This site asks a binder to solve two chemical problems at once. The target, a PqqD family chaperone from an actinomycete lasso peptide pathway, offers a strand, with backbone groups to hydrogen-bond and an aromatic side chain to cover, beside a helix that mixes acidic and nonpolar residues.

Target sequence: MTVRLPEHVTLVPVPGSEEGDRPAAVLLDGRTGDYWQLNATAHLVLSALLDGASSGEAARALVDAHPEAAGRAQADVDEIVAGLTTAGLIE

Starting nanobody, numbered sequentially along the chain: EVQLQASGGGLVQPGGSLRLSCAASGIIFSTYDVSWYRQAPGKQREVVATIRITGRTEYQDSVEGRFTISRDMAKNTVYLQMNSLKPEDTAVYFCNAGHEHLQNADYWGQGTQVTVSS

Predicted starting complex, target first:
């Protein structure tokens, strides 16, 4: 299944976000005016999925970037995908 | 309008049990991570238990084995069953609906007081 953003949703990466207080990216819902702040994990996972990665490939990318996440990486991916889907931010 | 209604607090002796409820209107709890937080006087609010959007549960170390978070999707309600209560569990308990990795405005319930004393 290919993940993509709906036409009304825009992903905006946030430069210099490696400091812990800033989001890594923002998703803007142009229909509602709502926005969602993505932490580094969610941004990495979403970016991988938008590039065509499977859920398992996104989890491996997360472990590669953050080896300490190995025990929870697939659960994080599943929760991120569920959250994005139910908020109408991916299709 | 989104409302979270927390209830079920009270005064209980050490070793006793209480069941907190958080009922929601305006959102569907199964599409959120739902957490119970607590705040004792003079202390920072801390997360106690979470049920993730996928159903996976997580607990603070000090309550694991004593507290159980669960949800009833038909009633749009999340529960915290608190067993073997200790004086250290005394706090105002709050429910929260949000997402760990993607944040919008969180929803908070009003607190319910739990007091554990002999």
């Amino acid at each position: 299944m290919t993940v993509r953003l709906p036409e009304h949703v825009t992903l905006v990466p946030v430069p210099g976000s490696e400091e812990g207080d800033r989001p890594a990216a923002v998703l803007l819902d142009g229909r509602t005016g709502d926005y969602w702040q993505l932490n580094a994990t969610a941004h990495l996972v979403l970016s991988a999925l938008l590039d065509g990665a499977s859920s398992g490939e996104a989890a491996r990318a997360l472990v590669d970037a953050h080896p300490e996440a190995a025990g929870r990486a697939q659960a994080d991916v599943d929760e991120i995908v569920a959250g994005l889907t139910t908020a109408g931010l991916i299709e | 309008e989104v409302q979270l209604q927390a209830s079920g607090g009270g005064l209980v002796q050490p070793g006793g049990s209480l069941r907190l409820s958080c009922a929601a209107s305006g959102i569907i709890f199964s599409t959120y991570d739902v957490s119970w937080y607590r705040q004792a006087p003079g202390k920072q609010r801390e997360v106690v238990a979470t049920i993730r959007i996928t159903g996976r549960t997580e607990y603070q170390d000090s309550v694991e084995g004593r507290f159980t978070i669960s949800r009833d999707m038909a009633k749009n309600t999340v529960y915290l069953q608190m067993n073997s209560l200790k004086p250290e569990d005394t706090a105002v308990y709050f429910c929260n609906a949000g997402h760990e990795h993607l944040q919008n405005a969180d929803y908070w319930g009003q607190g319910t007081q739990v007091t554990v004393s002999s």

The binder's CDR2 loop meets the helix around target Glu79, while CDR3 runs along target residues Tyr35 to Asn39. All structures, and all gains, losses and ties, are computational estimates rather than measurements. Each mutant changes the binder, starting from the best design so far.

## Mutant 1

Problem: Arg52 rests against target Glu79. His101 hydrogen-bonds to target Asn39 and Asp76 and touches Thr41 and Ile80. What does Arg52→Tyr/His101→Gln do?

Solution: It scores below the starting design, which stays. Most contacts survive, but Gln101 keeps only the backbone bond to target Asn39, and Tyr52 brings no charge to Glu79. Either loss could matter.

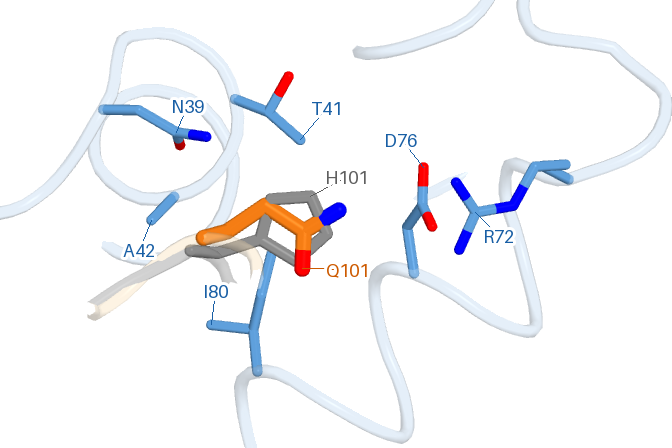
His101→Gln near target Asn39, Asp76 and Ile80, with the old side chain gray, the new one orange and target residues blue. Each close-up shows one of several predicted models, with close polar atoms joined by dashes; some don't hold up in repeat predictions, and the text doesn't count them.

## Mutant 2

Problem: Leu102 lies against target Trp36, Gly83 and Leu84, while Ala105 has no lasting contact. How does Leu102→Ile/Ala105→Lys fare?

Solution: This mutant scores above the start, and both changes carry forward. Ile102 also reaches target Leu38, perhaps filling the nonpolar patch better. Lys105 finds no stable partner, though its contribution is not separated.

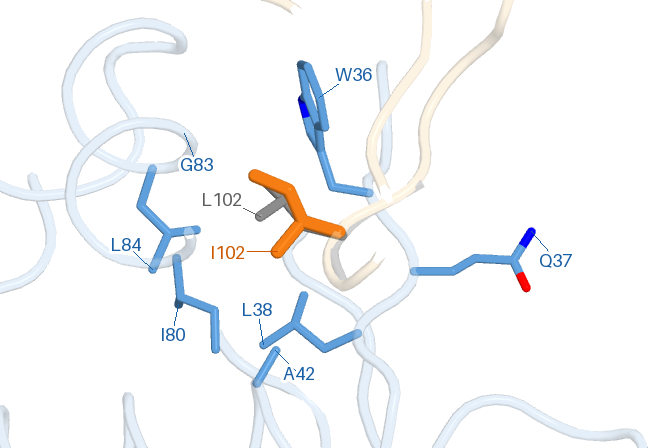
Leu102→Ile among target Trp36, Leu38, Gly83 and Leu84.

## Mutant 3

Problem: Thr31 touches target Thr86, and Gln103 pairs backbones with target Gln37. What follows from Thr31→Asn/Gln103→Trp?

Solution: It scores far below the best design so far. The binder shifts: Asn31 moves to target Trp36 and Ala87, while Trp103 meets Trp36, Leu38, Asn39 and Leu84. The Gln37 pairing disappears, and binder Arg52 and Ile53 leave Glu79. The bulky ring may be displacing the loop.

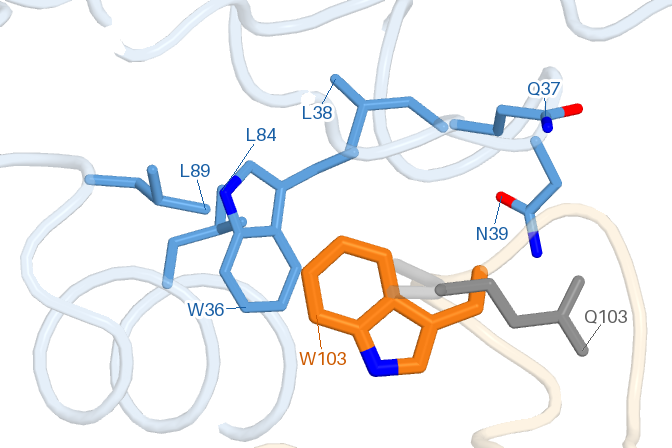
Gln103→Trp near target Trp36, Gln37, Leu38 and Leu84.

## Mutant 4

Problem: Arg52 sits between target Glu79 and Arg72, Ile53 contacts Glu79 and Ala82, and Ile102 occupies the nonpolar patch. What about Arg52→Gln/Ile53→Val/Ile102→Val?

Solution: The mutant scores far below the best design so far, with no reliable placement on the target. Removing a charge and trimming two side chains together may cost too much.

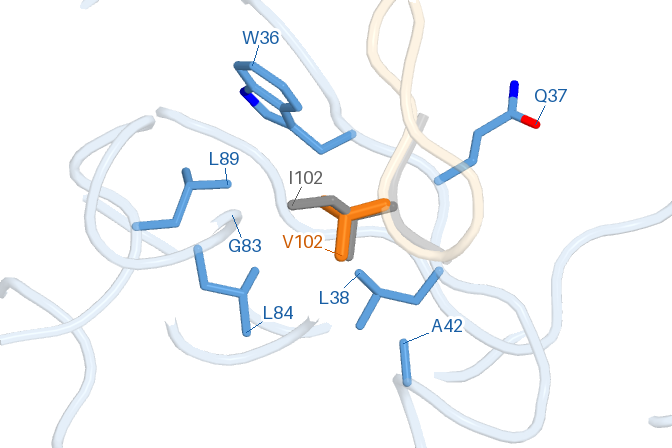
Ile102→Val near target Trp36, Leu38 and Leu84.

## Mutant 5

Problem: Arg52 touches target Glu79 and lies near the positive Arg72. What happens with Arg52→Lys alone?

Solution: Lysine scores above arginine and is kept. It forms a salt bridge with target Glu79 and no longer sits close to Arg72. Its compact charged tip probably reaches the acid with less repulsion.

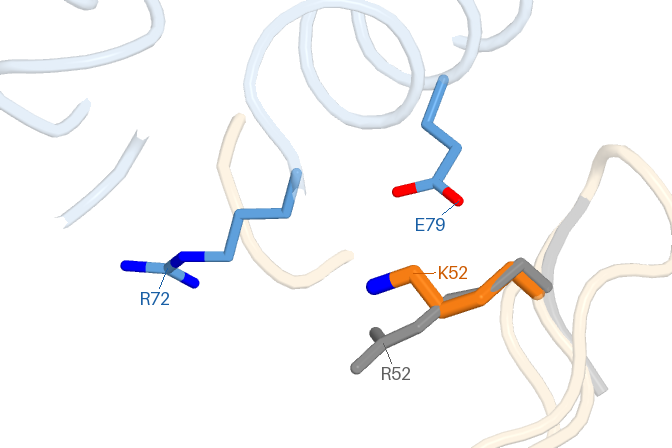
Arg52→Lys with target Arg72 and Glu79.

## Mutant 6

Problem: His99 and Asn104 both touch target Trp36, and Asn104 hydrogen-bonds to the Tyr35 backbone. How does His99→Asn/Asn104→His compare?

Solution: It scores about level, so neither change is adopted. Asn99 only grazes target Gly83, and His104 keeps Trp36 but loses the hydrogen bond. New contacts may compensate: binder Glu100 makes a backbone bond with target Asn39, and Ile102 reaches Ile80.

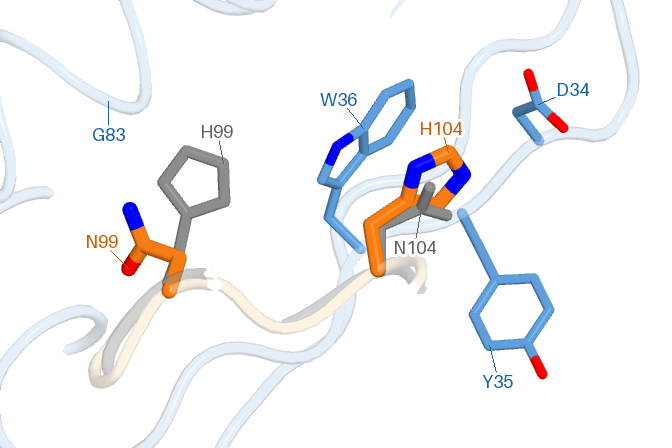
His99→Asn/Asn104→His near target Tyr35, Trp36 and Gly83.

## Mutant 7

Problem: Ile53 leans on target Glu79 and Ala82. What is the effect of Ile53→Phe?

Solution: Phenylalanine scores far below isoleucine. It keeps both partners, and polar contacts appear elsewhere, but binder Thr31 leaves target Thr86 and binder Thr54 leaves Asp78. The ring seems too large to let its neighbors settle on the helix.

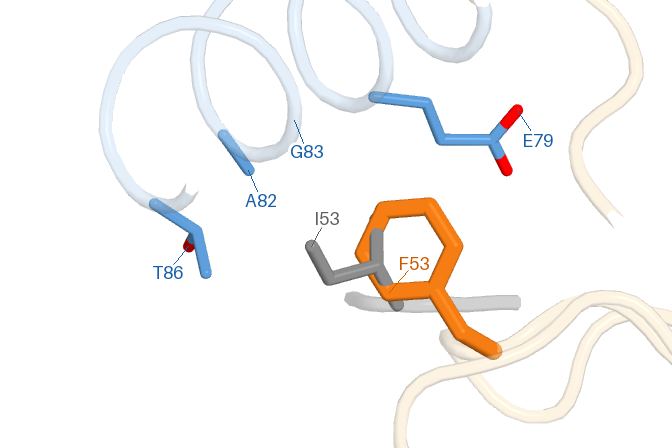
Ile53→Phe beside target Glu79, Ala82 and Thr86.

## Mutant 8

Problem: Thr31 meets target Thr86, and Ile102 contacts Trp36, Gly83 and Leu84. Where does Thr31→Gln/Ile102→Val land?

Solution: It roughly ties with the best design so far, which stays. Gln31 still touches target Thr86, and Val102 trades Gly83 for Leu38. A smaller branched side chain apparently covers the patch adequately.

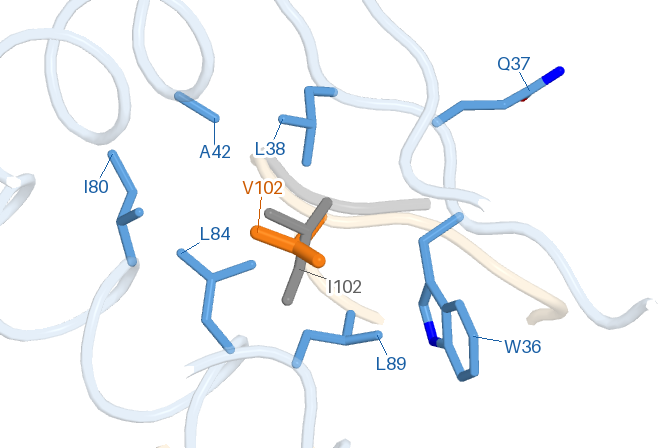
Ile102→Val among target Trp36, Leu38 and Leu84.

## Mutant 9

Problem: Ile53 touches target Glu79 and Ala82, Arg56 touches Ala75 and salt-bridges Glu79, and Asn104 contacts Tyr35 and Trp36. What comes of Ile53→Val/Arg56→His/Asn104→Arg?

Solution: The combination scores far below the best design so far, and its position is uncertain. Both binding loops are altered, so no single change can be blamed.

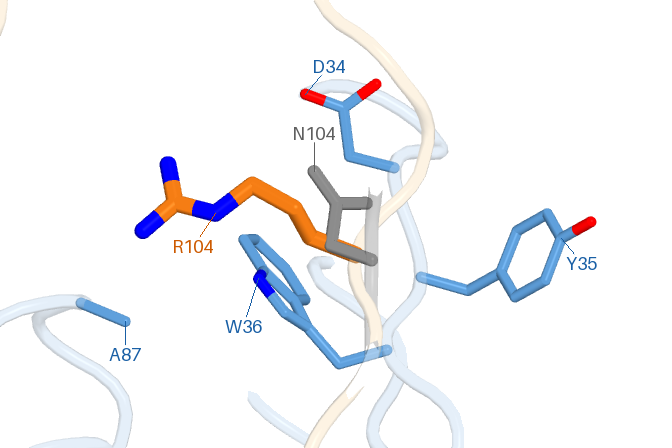
Asn104→Arg near target Asp34, Tyr35 and Trp36.

## Mutant 10

Problem: Asn104 bonds to the backbone of target Tyr35 and rests on Trp36. How does Asn104→Lys do?

Solution: Lysine scores far below asparagine. It keeps target Trp36 and gains a salt bridge with Asp34, but loses the Tyr35 bond. An exposed charge pair may not repay the cost of pinning down a long, flexible side chain.

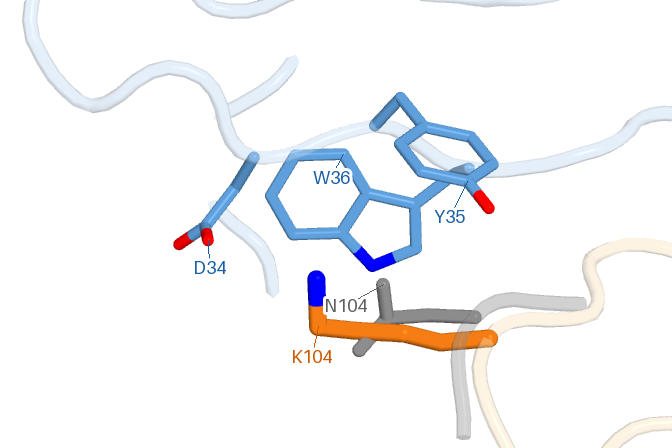
Asn104→Lys beside target Asp34, Tyr35 and Trp36.

## Mutant 11

Problem: Thr31 contacts only target Thr86. What does Thr31→Asp do?

Solution: The outcome is essentially unchanged, and threonine stays. Asp31 keeps that contact, while binder Ile102 picks up target Ile80. Position 31 appears tolerant of different polar side chains.

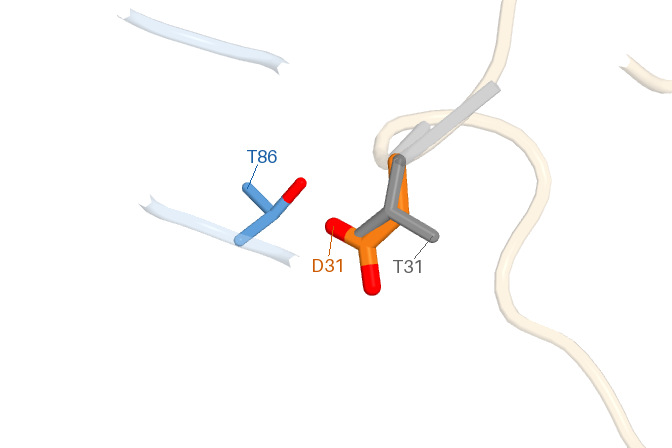
Thr31→Asp next to target Thr86.

## Mutant 12

Problem: Lys52 salt-bridges target Glu79, His99 touches Trp36, and His101 bonds to Asn39 and Asp76. How does Lys52→Trp/His99→Met/His101→Gln fare?

Solution: It scores far below the best design so far and yields no trustworthy complex. Tryptophan cannot make the salt bridge, a plausible cost, though the other changes may contribute.

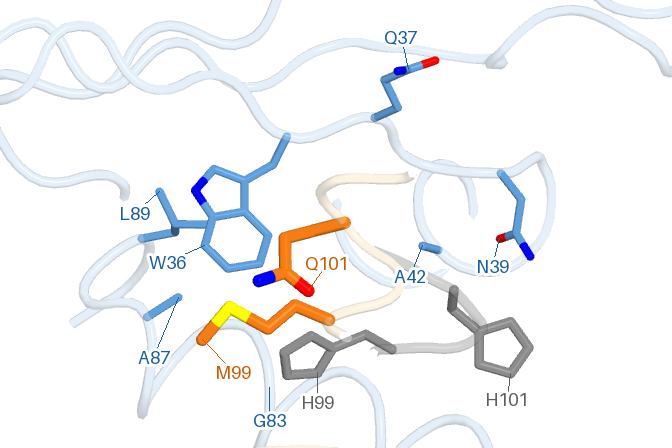
His99→Met/His101→Gln laid onto the earlier design's pose, near target Trp36 and Asn39.

## Mutant 13

Problem: His99 rests on target Trp36, while His101 contacts Asn39, Thr41, Asp76 and Ile80. What follows from His99→Asn/His101→Thr?

Solution: This pair scores far below the best design so far, without a dependable binding position. Because Asn99 is tolerated in mutant 6, suspicion falls on Thr101, probably too short to span histidine's partners.

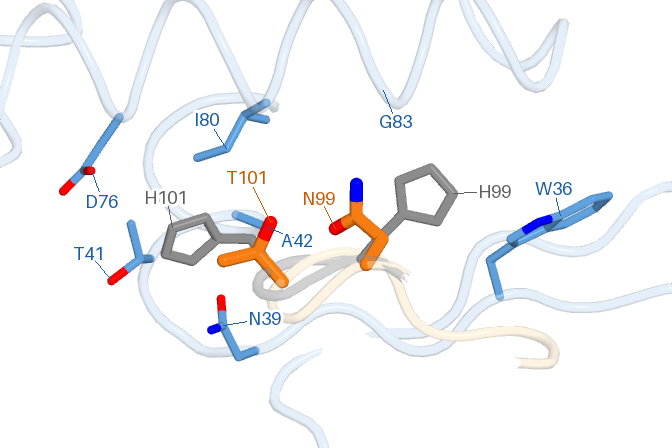
His99→Asn/His101→Thr near target Trp36, Asn39, Asp76 and Ile80.

## Mutant 14

Problem: Asn104 contacts target Trp36 and the Tyr35 backbone. What happens with Asn104→Gln?

Solution: Glutamine scores below asparagine and is dropped. It retains target Trp36 but misses Tyr35, likely because the extra carbon misplaces the amide. Histidine also loses that bond in mutant 6, but its flat ring may suit Trp36 better.

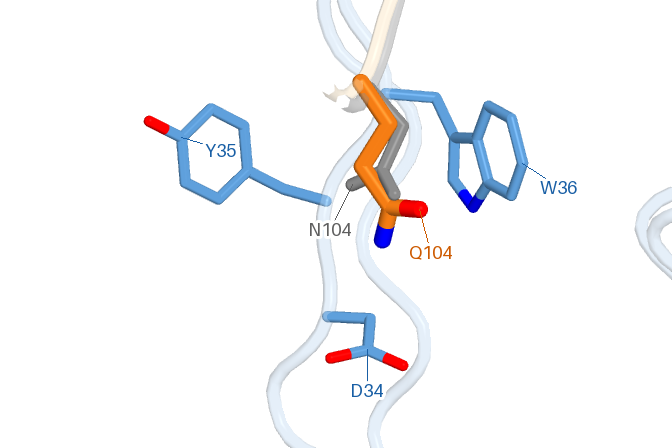
Asn104→Gln beside target Tyr35 and Trp36.

## Mutant 15

Problem: Glu100 lies near two target acids, Asp76 and Glu79. What is the effect of Glu100→Asn?

Solution: Asparagine scores far below glutamate. It only brushes target Asn39, and binder His101 loses its bond to Asp76. These contacts do not fully explain the drop; glutamate's attraction to nearby target Arg72 may outweigh the repulsion.

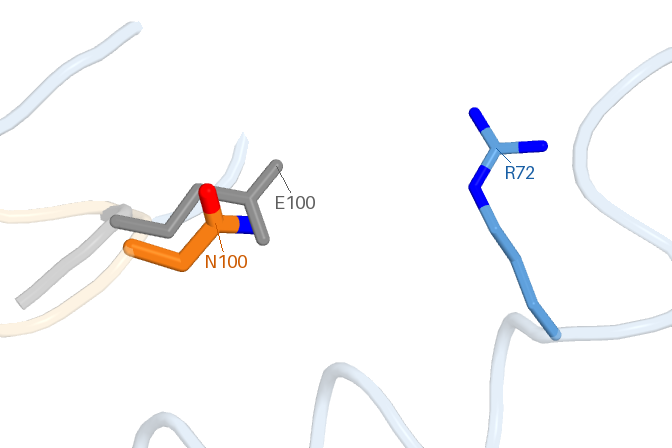
Glu100→Asn with target Arg72.

## Mutant 16

Problem: Arg56 salt-bridges target Glu79, Glu100 lies near Asp76 and Glu79, and Gln103 pairs with Gln37. How does Arg56→Lys/Glu100→Asp/Gln103→Ser compare?

Solution: Although every charge is preserved, it scores far below the best design so far, with no convincing placement. All three side chains shorten, so reach may matter.

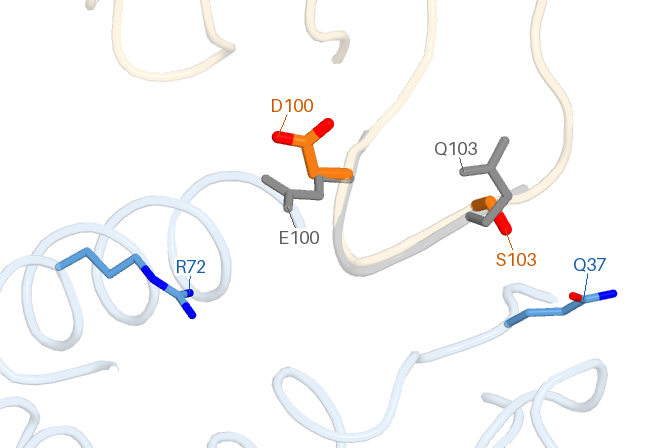
Glu100→Asp/Gln103→Ser near target Gln37 and Arg72.

## Mutant 17

Problem: Thr31 touches target Thr86, His99 touches Trp36, and Asn104 contacts Trp36 and Tyr35. What comes of Thr31→Asp/His99→Asn/Asn104→His?

Solution: It scores above the best design so far, and all three changes carry forward. Asp31 keeps target Thr86, Asn99 skims Gly83, and His104 retains Trp36 without the Tyr35 bond. Binder Glu100 gains a backbone bond with target Asn39, and Ile102 adds Ile80. Mutants 6 and 11 make these changes separately without gain; the contacts do not explain why combining them helps.

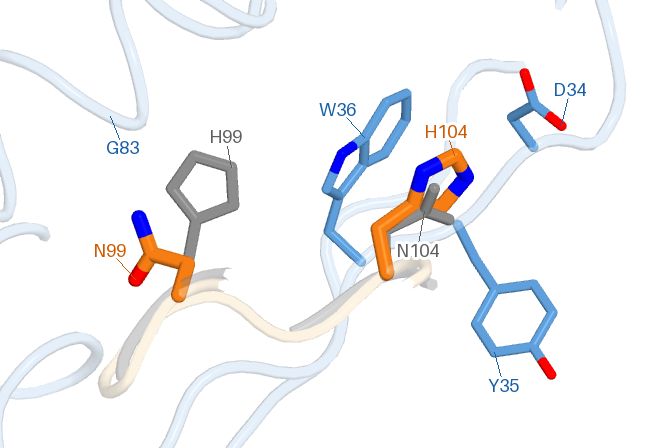
His99→Asn/Asn104→His near target Tyr35, Trp36 and Gly83.

## Mutant 18

Problem: Ile53 contacts target Glu79 and Ala82, Thr54 contacts Asp78 and Glu79, and His104 rests on Trp36. Where does Ile53→Ala/Thr54→Pro/His104→Arg land?

Solution: It scores far below the best design so far and cannot be placed reliably. Lost packing, a loop constrained by proline, or the long arginine could each be responsible.

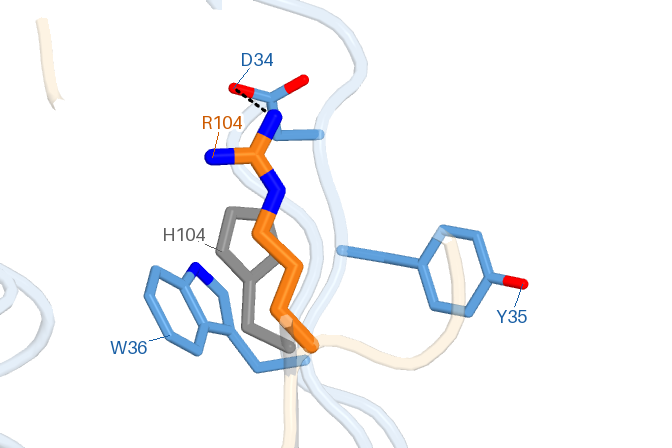
His104→Arg near target Asp34, Tyr35 and Trp36.

## What the target asks for

The overall best is mutant 17, carrying Thr31→Asp/Arg52→Lys/His99→Asn/Leu102→Ile/Asn104→His/Ala105→Lys. It scores far above the start, and its interface is predicted with confidence.

Final sequence: EVQLQASGGGLVQPGGSLRLSCAASGIIFSDYDVSWYRQAPGKQREVVATIKITGRTEYQDSVEGRFTISRDMAKNTVYLQMNSLKPEDTAVYFCNAGNEHIQHKDYWGQGTQVTVSS

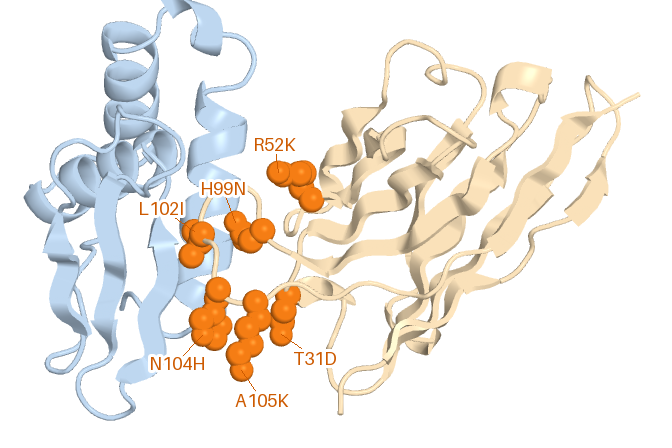
The final complex, with the target pale blue, the binder pale orange and side chains that differ from the start as orange spheres.

On the helix, the predictions favor binder Lys52 and Arg56 pairing with target Glu79, and a medium-sized Ile53 against Ala82. Binder Glu58 and Glu100 form salt bridges with target Arg72 in the final model.

Along the strand, they favor binder His101 at target Asn39, Gln103 pairing backbones with Gln37, and a branched nonpolar residue at 102 among target Trp36, Leu38, Ile80, Gly83 and Leu84. Binder position 104 suits asparagine or, together with Asp31 and Asn99, histidine against target Trp36.

The predictions argue against a large ring at binder position 53, long flexible side chains at 104, and asparagine in place of Glu100. Replacing His101 or putting tryptophan at 103 also looks risky, although those changes appear only in combinations.